Client: The target is a lipocalin-like domain-containing protein from Rhodospirillales, possibly one domain of it: MTGKAHPMLGKWQITSMDLWDGAFIDLLGPGYIRFDADGGGEFAFGAVQGGLDCGFASHSIDFTWEGSDEMDPARCDDDAQLEEDGTITGEIRSHRGDEASFTTRRW

The starting design is a 78-residue minibinder: SRERYVEFARLLRSLGMLEVWLDFILRRGIPPDPSDPKYREGARELERFFREHGVEVYEEDVDKFFRLFVQAAERRAQ

Predicted starting complex, target first:
């Protein structure tokens, strides 16, 4: 039997973002973010995708990501936190200076 | 700016063709390299598809969109 798993591990569907509507979020498939136990992970929504490098706290994750935004190389530092209602919220910042908040539910 | 690739994706989704094109890319083994003959051939096929559906497109816009498709197809294979 393994120890306690971090409550934010696994795949989460991105259900809304403040900068983009659902049509964009799900441009090429349902938008998502996944946090892996080894500190890895990934996300994809719209024209943005990235691999994660996570630092875990009890109810939040700080992460850096590297990937692409509209086909340009992109990287940033962002964070996510577990809410009392069991959803994850966080931010994904565009290398163009936009900040997009996101809300999820478990996949 | 808000790119034409959203318009392209919306069209493909309305036609029920989004998954068909993702599968096409995956089965063809099209690399994310615009200089590769498979890539260029696939991009021209997609451009022709849009024109056949009455969409005026520029080659540059379709190429940008097609690259997003190749990336998405690779993610599906994992």
């Amino acid at each position: 039997m393994t120890g306690k798993a971090h409550p934010m591990l696994g795949k989460w569907q991105i259900t809304s973002m403040d900068l983009w509507d659902g049509a964009f979020i799900d441009l090429l498939g349902p938008g998502y973010i996944r946090f892996d136990a080894d500190g890895g992970g990934e996300f994809a929504f719209g024209a943005v995708q990235g691999g994660l490098d996570c630092g875990f706290a009890s109810h939040s994750i700080d992460f850096t990501w590297e990937g692409s935004d509209e086909m340009d190389p992109a990287r940033c530092d962002d964070d996510a936190q577990l809410e009392e209602d069991g959803t994850i919220t966080g931010e994904i910042r565009s290398h163009r200076g936009d900040e997009a908040s996101f809300t999820t539910r478990r996949w | 700016s808000r790119e034409r690739y959203v318009e392209f994706a919306r069209l493909l989704r309305s036609l029920g063709m989004l998954e068909v094109w993702l599968d096409f890319i995956l089965r063809r083994g099209i690399p994310p390299d615009p200089s590769d003959p498979k890539y260029r051939e696939g991009a021209r096929e997609l451009e022709r598809f849009f024109r056949e559906h009455g969409v005026e497109v520029y080659e540059e816009d379709v190429d940008k969109f097609f690259r997003l498709f190749v990336q998405a197809a690779e993610r599906r294979a994992q």

What does the site look like?

Consultant: The structures and outcomes here are all computed, with no experiment behind them. The binder's helix 1 lies against target Phe24, Leu27 and Glu70, with its Arg13 hydrogen-bonding to the target backbone at Asp26 and Leu27. Helix 4 covers target Leu28, Ala44, Ala47 and Met71, so the site is largely hydrophobic. Each step mutates the best design so far, the incumbent, and is compared with it.

Client: What does L68F do?

Consultant: Binder Leu68, in helix 4, rests against target Ala47 and Met71. With phenylalanine the design ranks lower, so the start remains the incumbent. The variant cannot be placed reliably on the target, and it is only an inference that the ring is too bulky.

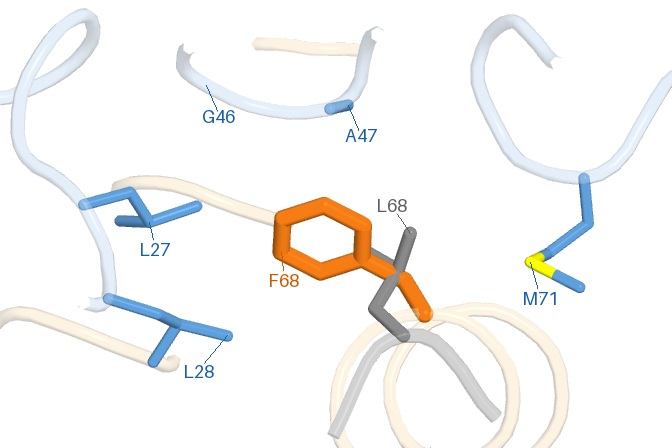
L68F is shown near target Leu27, Leu28, Ala47 and Met71, with the old side chain gray, the new one orange and target residues blue. In every panel, a dashed line is a polar contact in that particular model; the text goes by what most predictions agree on, which may be fewer bonds.

Client: And L68P, at the same position?

Consultant: This replaces the same leucine beside target Ala47 and Met71. It is predicted to be deleterious and is dropped. The modelled arrangement is again uncertain, but proline lacks the backbone NH needed for helical hydrogen bonding and may distort helix 4.

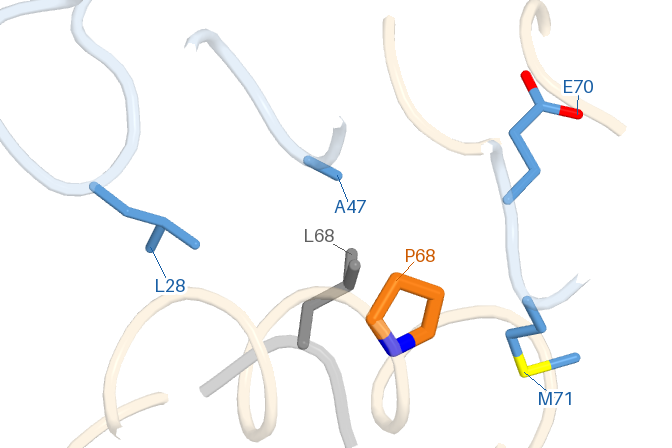
L68P is shown with target Leu28, Ala47, Glu70 and Met71.

Client: How does F69M fare?

Consultant: Binder Phe69, in helix 4, packs against target Leu28. Predicted affinity rises sharply, and this variant becomes the incumbent. The methionine only grazes that leucine, so added contact does not explain the gain. Perhaps a flexible hydrophobic chain lets the helix settle better than a rigid ring does.

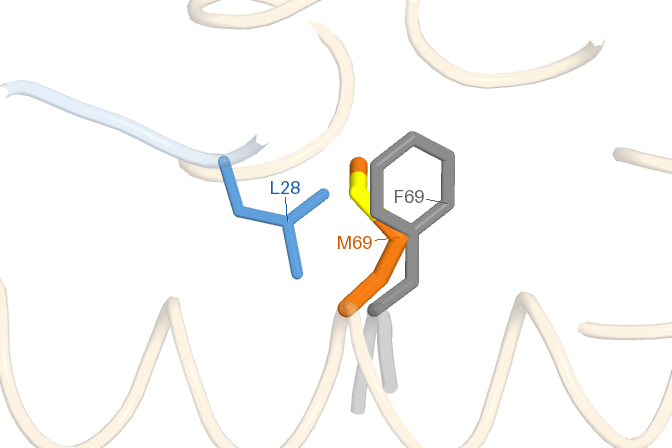
F69M is shown beside target Leu28.

Client: What about R67L?

Consultant: Binder Arg67, also in helix 4, leans on target Met71. The variant ranks higher, so R67L is carried forward with F69M. Leucine keeps that contact, and an uncharged side chain may suit the nonpolar neighbour better. Elsewhere, binder Arg2 gains target Trp20 and Phe24, and binder Val6 trades target Leu27 for Ala23. Binder Lys64 loses a salt bridge to target Glu70, and binder Leu68 leaves target Met71, so the cause need not be local.

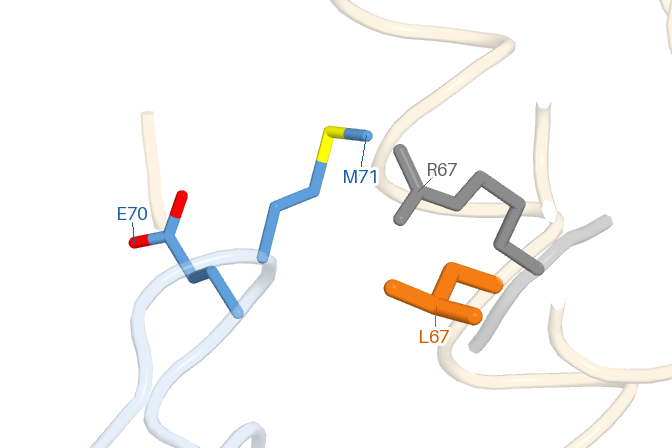
R67L is shown with target Glu70 and Met71.

Client: What happens with V6G?

Consultant: In helix 1, binder Val6 sits against target Ala23 and Phe24. Predicted affinity falls steeply, and valine stays. Glycine merely brushes target Leu27, while binder Arg2 moves from target Trp20 and Phe24 to a salt bridge with Glu70. The likely costs are lost hydrophobic packing and a more flexible helix.

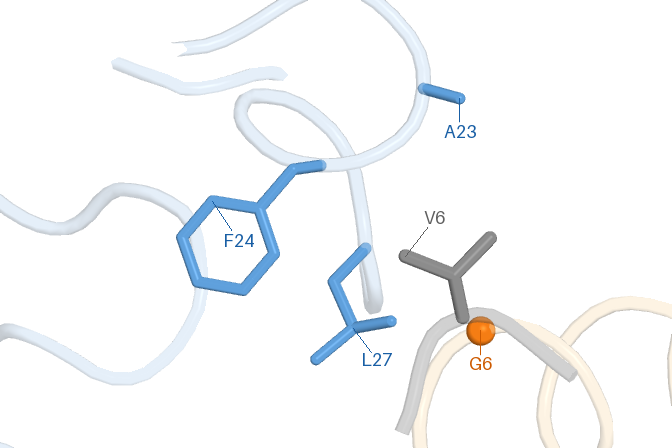
V6G is shown with target Ala23, Phe24 and Leu27.

Client: And its neighbour, with Y5A?

Consultant: Binder Tyr5 packs against target Leu27 and Glu70 and hydrogen-bonds to the latter. The mutation is predicted to be strongly deleterious and is not kept. Alanine makes no consistent contact, and binder Val6, Met69 and Gln71 lose their packing on target Ala23, Leu28 and Gln49, respectively. Tyrosine probably suits this spot because its ring covers nonpolar surface while its hydroxyl meets a polar partner.

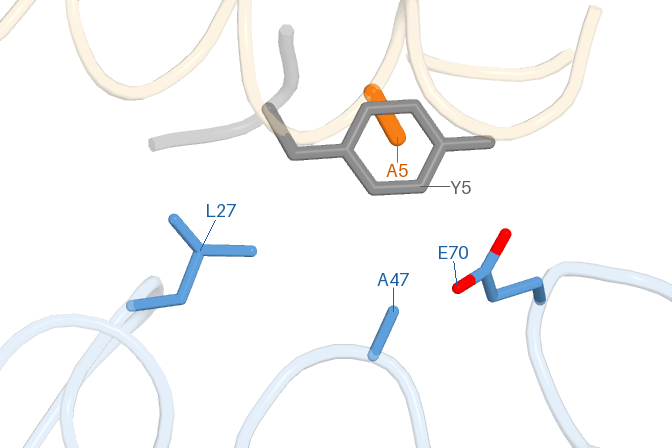
Y5A is shown with target Leu27, Ala47 and Glu70.

Client: Where does F65D come out?

Consultant: Binder Phe65, in helix 4, lies against target Leu28. The aspartate variant ranks far lower, leaving the incumbent in place. There is no dependable structure to read contacts from, but burying a negative charge beside a leucine would plausibly be costly, and aspartate is also a poor helix former.

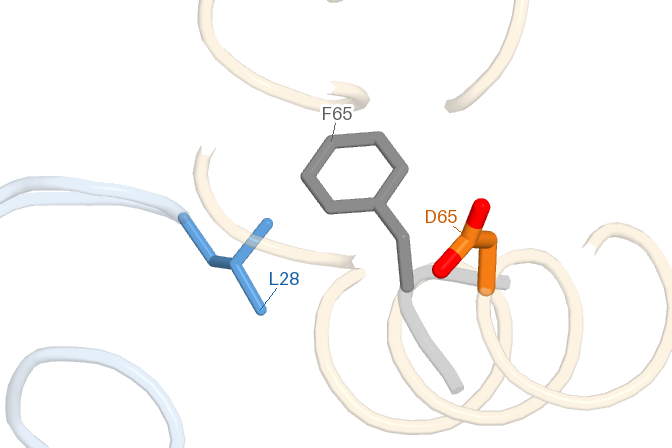
F65D is shown beside target Leu28.

Client: What does L68P do in the present incumbent?

Consultant: Here binder Leu68 contacts target Ala47. Predicted affinity falls, as it does in the starting background, so leucine is retained. This time proline is modelled against that same alanine. Keeping the contact is evidently not enough, which is consistent with a strained helix or a poorer fit.

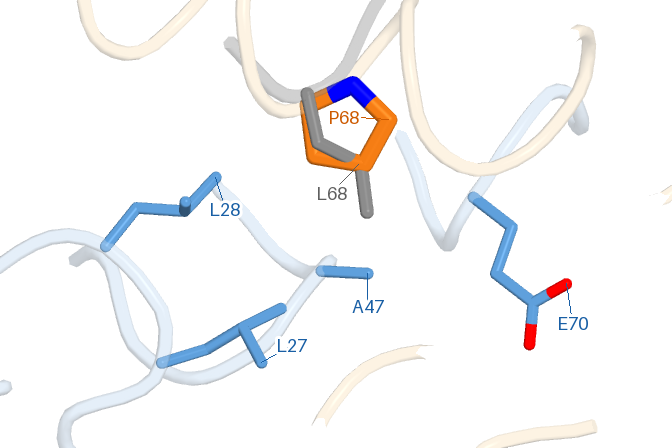
L68P is shown with target Leu27, Leu28, Ala47 and Glu70.

Client: And L68I?

Consultant: The starting point is again binder Leu68 on target Ala47. Isoleucine ranks far lower and is set aside, with no trustworthy placement of the binder. The two residues match in size and are both hydrophobic, but isoleucine branches next to the backbone. Together with phenylalanine and proline, this suggests that the position depends on leucine's particular shape.

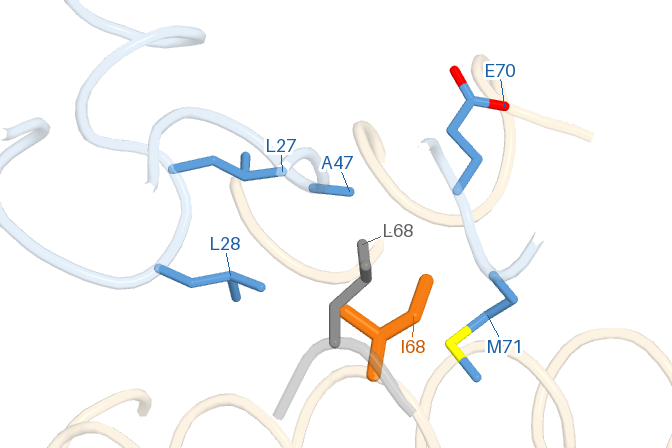
L68I is shown with target Leu27, Leu28, Ala47, Glu70 and Met71.

Client: What is the effect of Q71L?

Consultant: Binder Gln71, in helix 4, rests on target Gln49. The mutation is predicted to be neutral, and the incumbent keeps glutamine. Leucine touches the same residue, so packing there seems to be available to either a polar or a nonpolar chain of about this size.

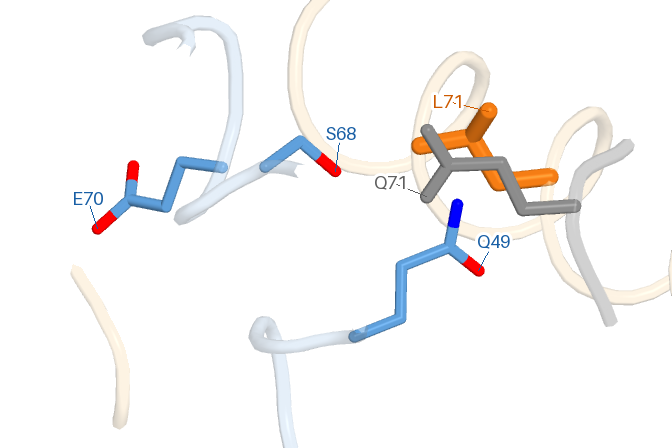
Q71L is shown with target Gln49, Ser68 and Glu70.

Client: How about Q78R?

Consultant: Binder Gln78, in the loop at the chain's end, scarcely reaches target Glu42. Arginine is predicted to be beneficial and joins F69M+R67L in the incumbent. It forms a salt bridge with that glutamate. Its greater length and positive charge probably turn a marginal contact into a useful one.

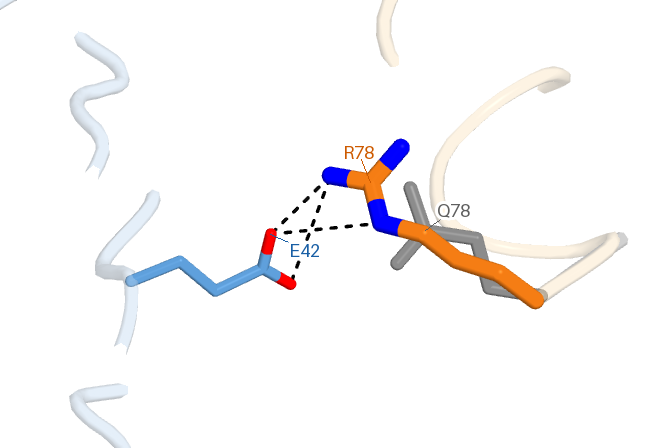
Q78R is shown beside target Glu42.

Client: What comes of K64Y?

Consultant: Binder Lys64, in helix 4, lies along target Met71. The variant ranks lower, so lysine stays. Tyrosine packs against target Glu70 and Met71 and hydrogen-bonds to the Glu70 backbone. Meanwhile, binder Arg2 leaves target Trp20 and Phe24 for polar contacts with Glu70 and Asp72, and binder Val6 shifts from target Ala23 to Leu27. That rearrangement, or losing a positive charge near acidic residues, may outweigh the new contacts.

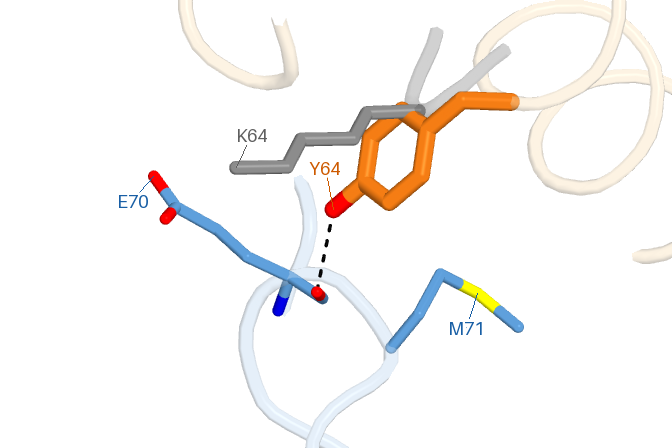
K64Y is shown with target Glu70 and Met71.

Client: What about L18M?

Consultant: Binder Leu18, in helix 2, makes only glancing contact with target Leu28. Predicted affinity falls a long way, and the mutation is discarded. Methionine lightly touches target Leu27 and Leu28, which hardly explains so large a drop. Among other shifts, binder Arg2, Val6 and Pro34 lose target Phe24, Ala23 and Met71, respectively. The leucine may help to position the binder's helices.

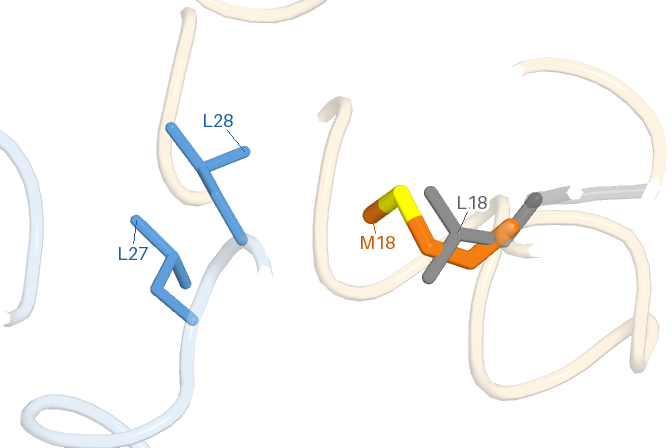
L18M is shown with target Leu27 and Leu28.

Client: How does R75F compare?

Consultant: Binder Arg75, in helix 4, packs against target Ala44 and hydrogen-bonds to target Gln49. Phenylalanine is predicted to be strongly deleterious, so arginine remains. The ring spreads over target Glu42, Ala44, Gln49 and Gly50 but makes no hydrogen bond, and helix 1 loses its packing on target Trp20, Ala23 and Phe24. Broader contact apparently cannot replace a charged hydrogen-bond donor on this partly polar strand surface.

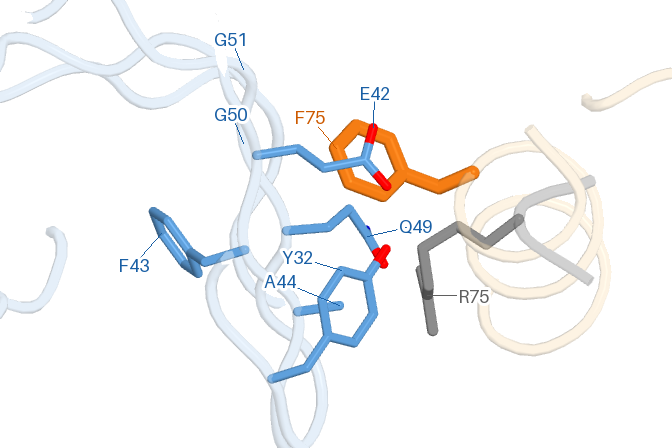
R75F is shown with target Tyr32, Glu42, Ala44, Gln49 and Gly50.

Client: And R75W?

Consultant: This replaces the same arginine, with its contacts to target Ala44 and Gln49. The design ranks lower, and the incumbent stands. Tryptophan hydrogen-bonds to target Tyr32 and lies against target Glu42, Gln49 and Gly50. That bond may soften the loss relative to phenylalanine, but neither ring supplies arginine's charge or its bond to target Gln49.

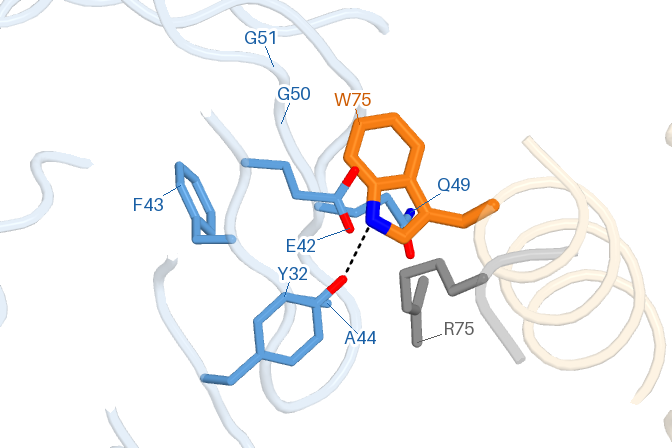
R75W is shown with target Tyr32, Glu42, Ala44, Gln49 and Gly50.

Client: What does L67G do?

Consultant: Binder Leu67 sits against target Met71. Predicted affinity rises, and glycine takes its place in the incumbent. It hardly touches that methionine, and binder Pro34 loses contact with it. However, binder Lys64 gains a hydrogen bond to the backbone of target Glu70 and a salt bridge with target Asp72, while binder Phe65 reaches target Leu27. Since leucine outranks arginine and glycine outranks leucine, less bulk here may let neighbouring residues fit better.

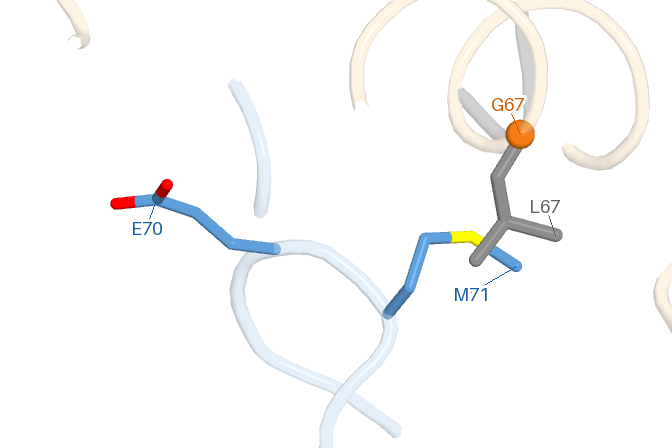
L67G is shown with target Glu70 and Met71.

Client: Which design is best overall?

Consultant: The one carrying R67G+F69M+Q78R relative to the start. It ranks far higher than the start, and its interface is predicted with confidence. Its sequence is: SRERYVEFARLLRSLGMLEVWLDFILRRGIPPDPSDPKYREGARELERFFREHGVEVYEEDVDKFFGLMVQAAERRAR

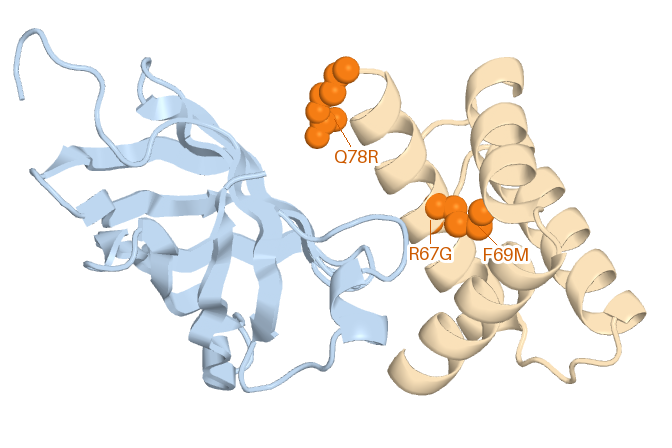
The whole final complex is shown with the target pale blue, the binder pale orange and the side chains that differ from the start as orange spheres.

Client: So what does this target want from a binder?

Consultant: The predictions favor a closely fitted hydrophobic centre over target Phe24, Leu27, Leu28 and Ala47. On the binder's helix 1, that means a hydrogen-bonding aromatic at Tyr5 and a compact nonpolar chain at Val6. On helix 4, it means hydrophobic Phe65, leucine specifically at 68 and flexible methionine at 69. Binder Leu18 is preferred despite its slight contact.

Around that centre, they favor positive binder side chains: Lys64 by target Glu70 and Asp72, Arg75 by target Gln49, and Arg78 by target Glu42. Binder position 67 does best when small, and 71 accepts glutamine or leucine. Binder Arg2, Ala9, Arg13 and Ala72 also make contacts, though no step tests them.

The predictions argue against trimming binder positions 5 or 6, or placing methionine at 18, aspartate at 65, aromatic rings at 64 or 75, or proline, isoleucine or phenylalanine at 68. Shape and charge appear to count for more than how many target residues a side chain touches.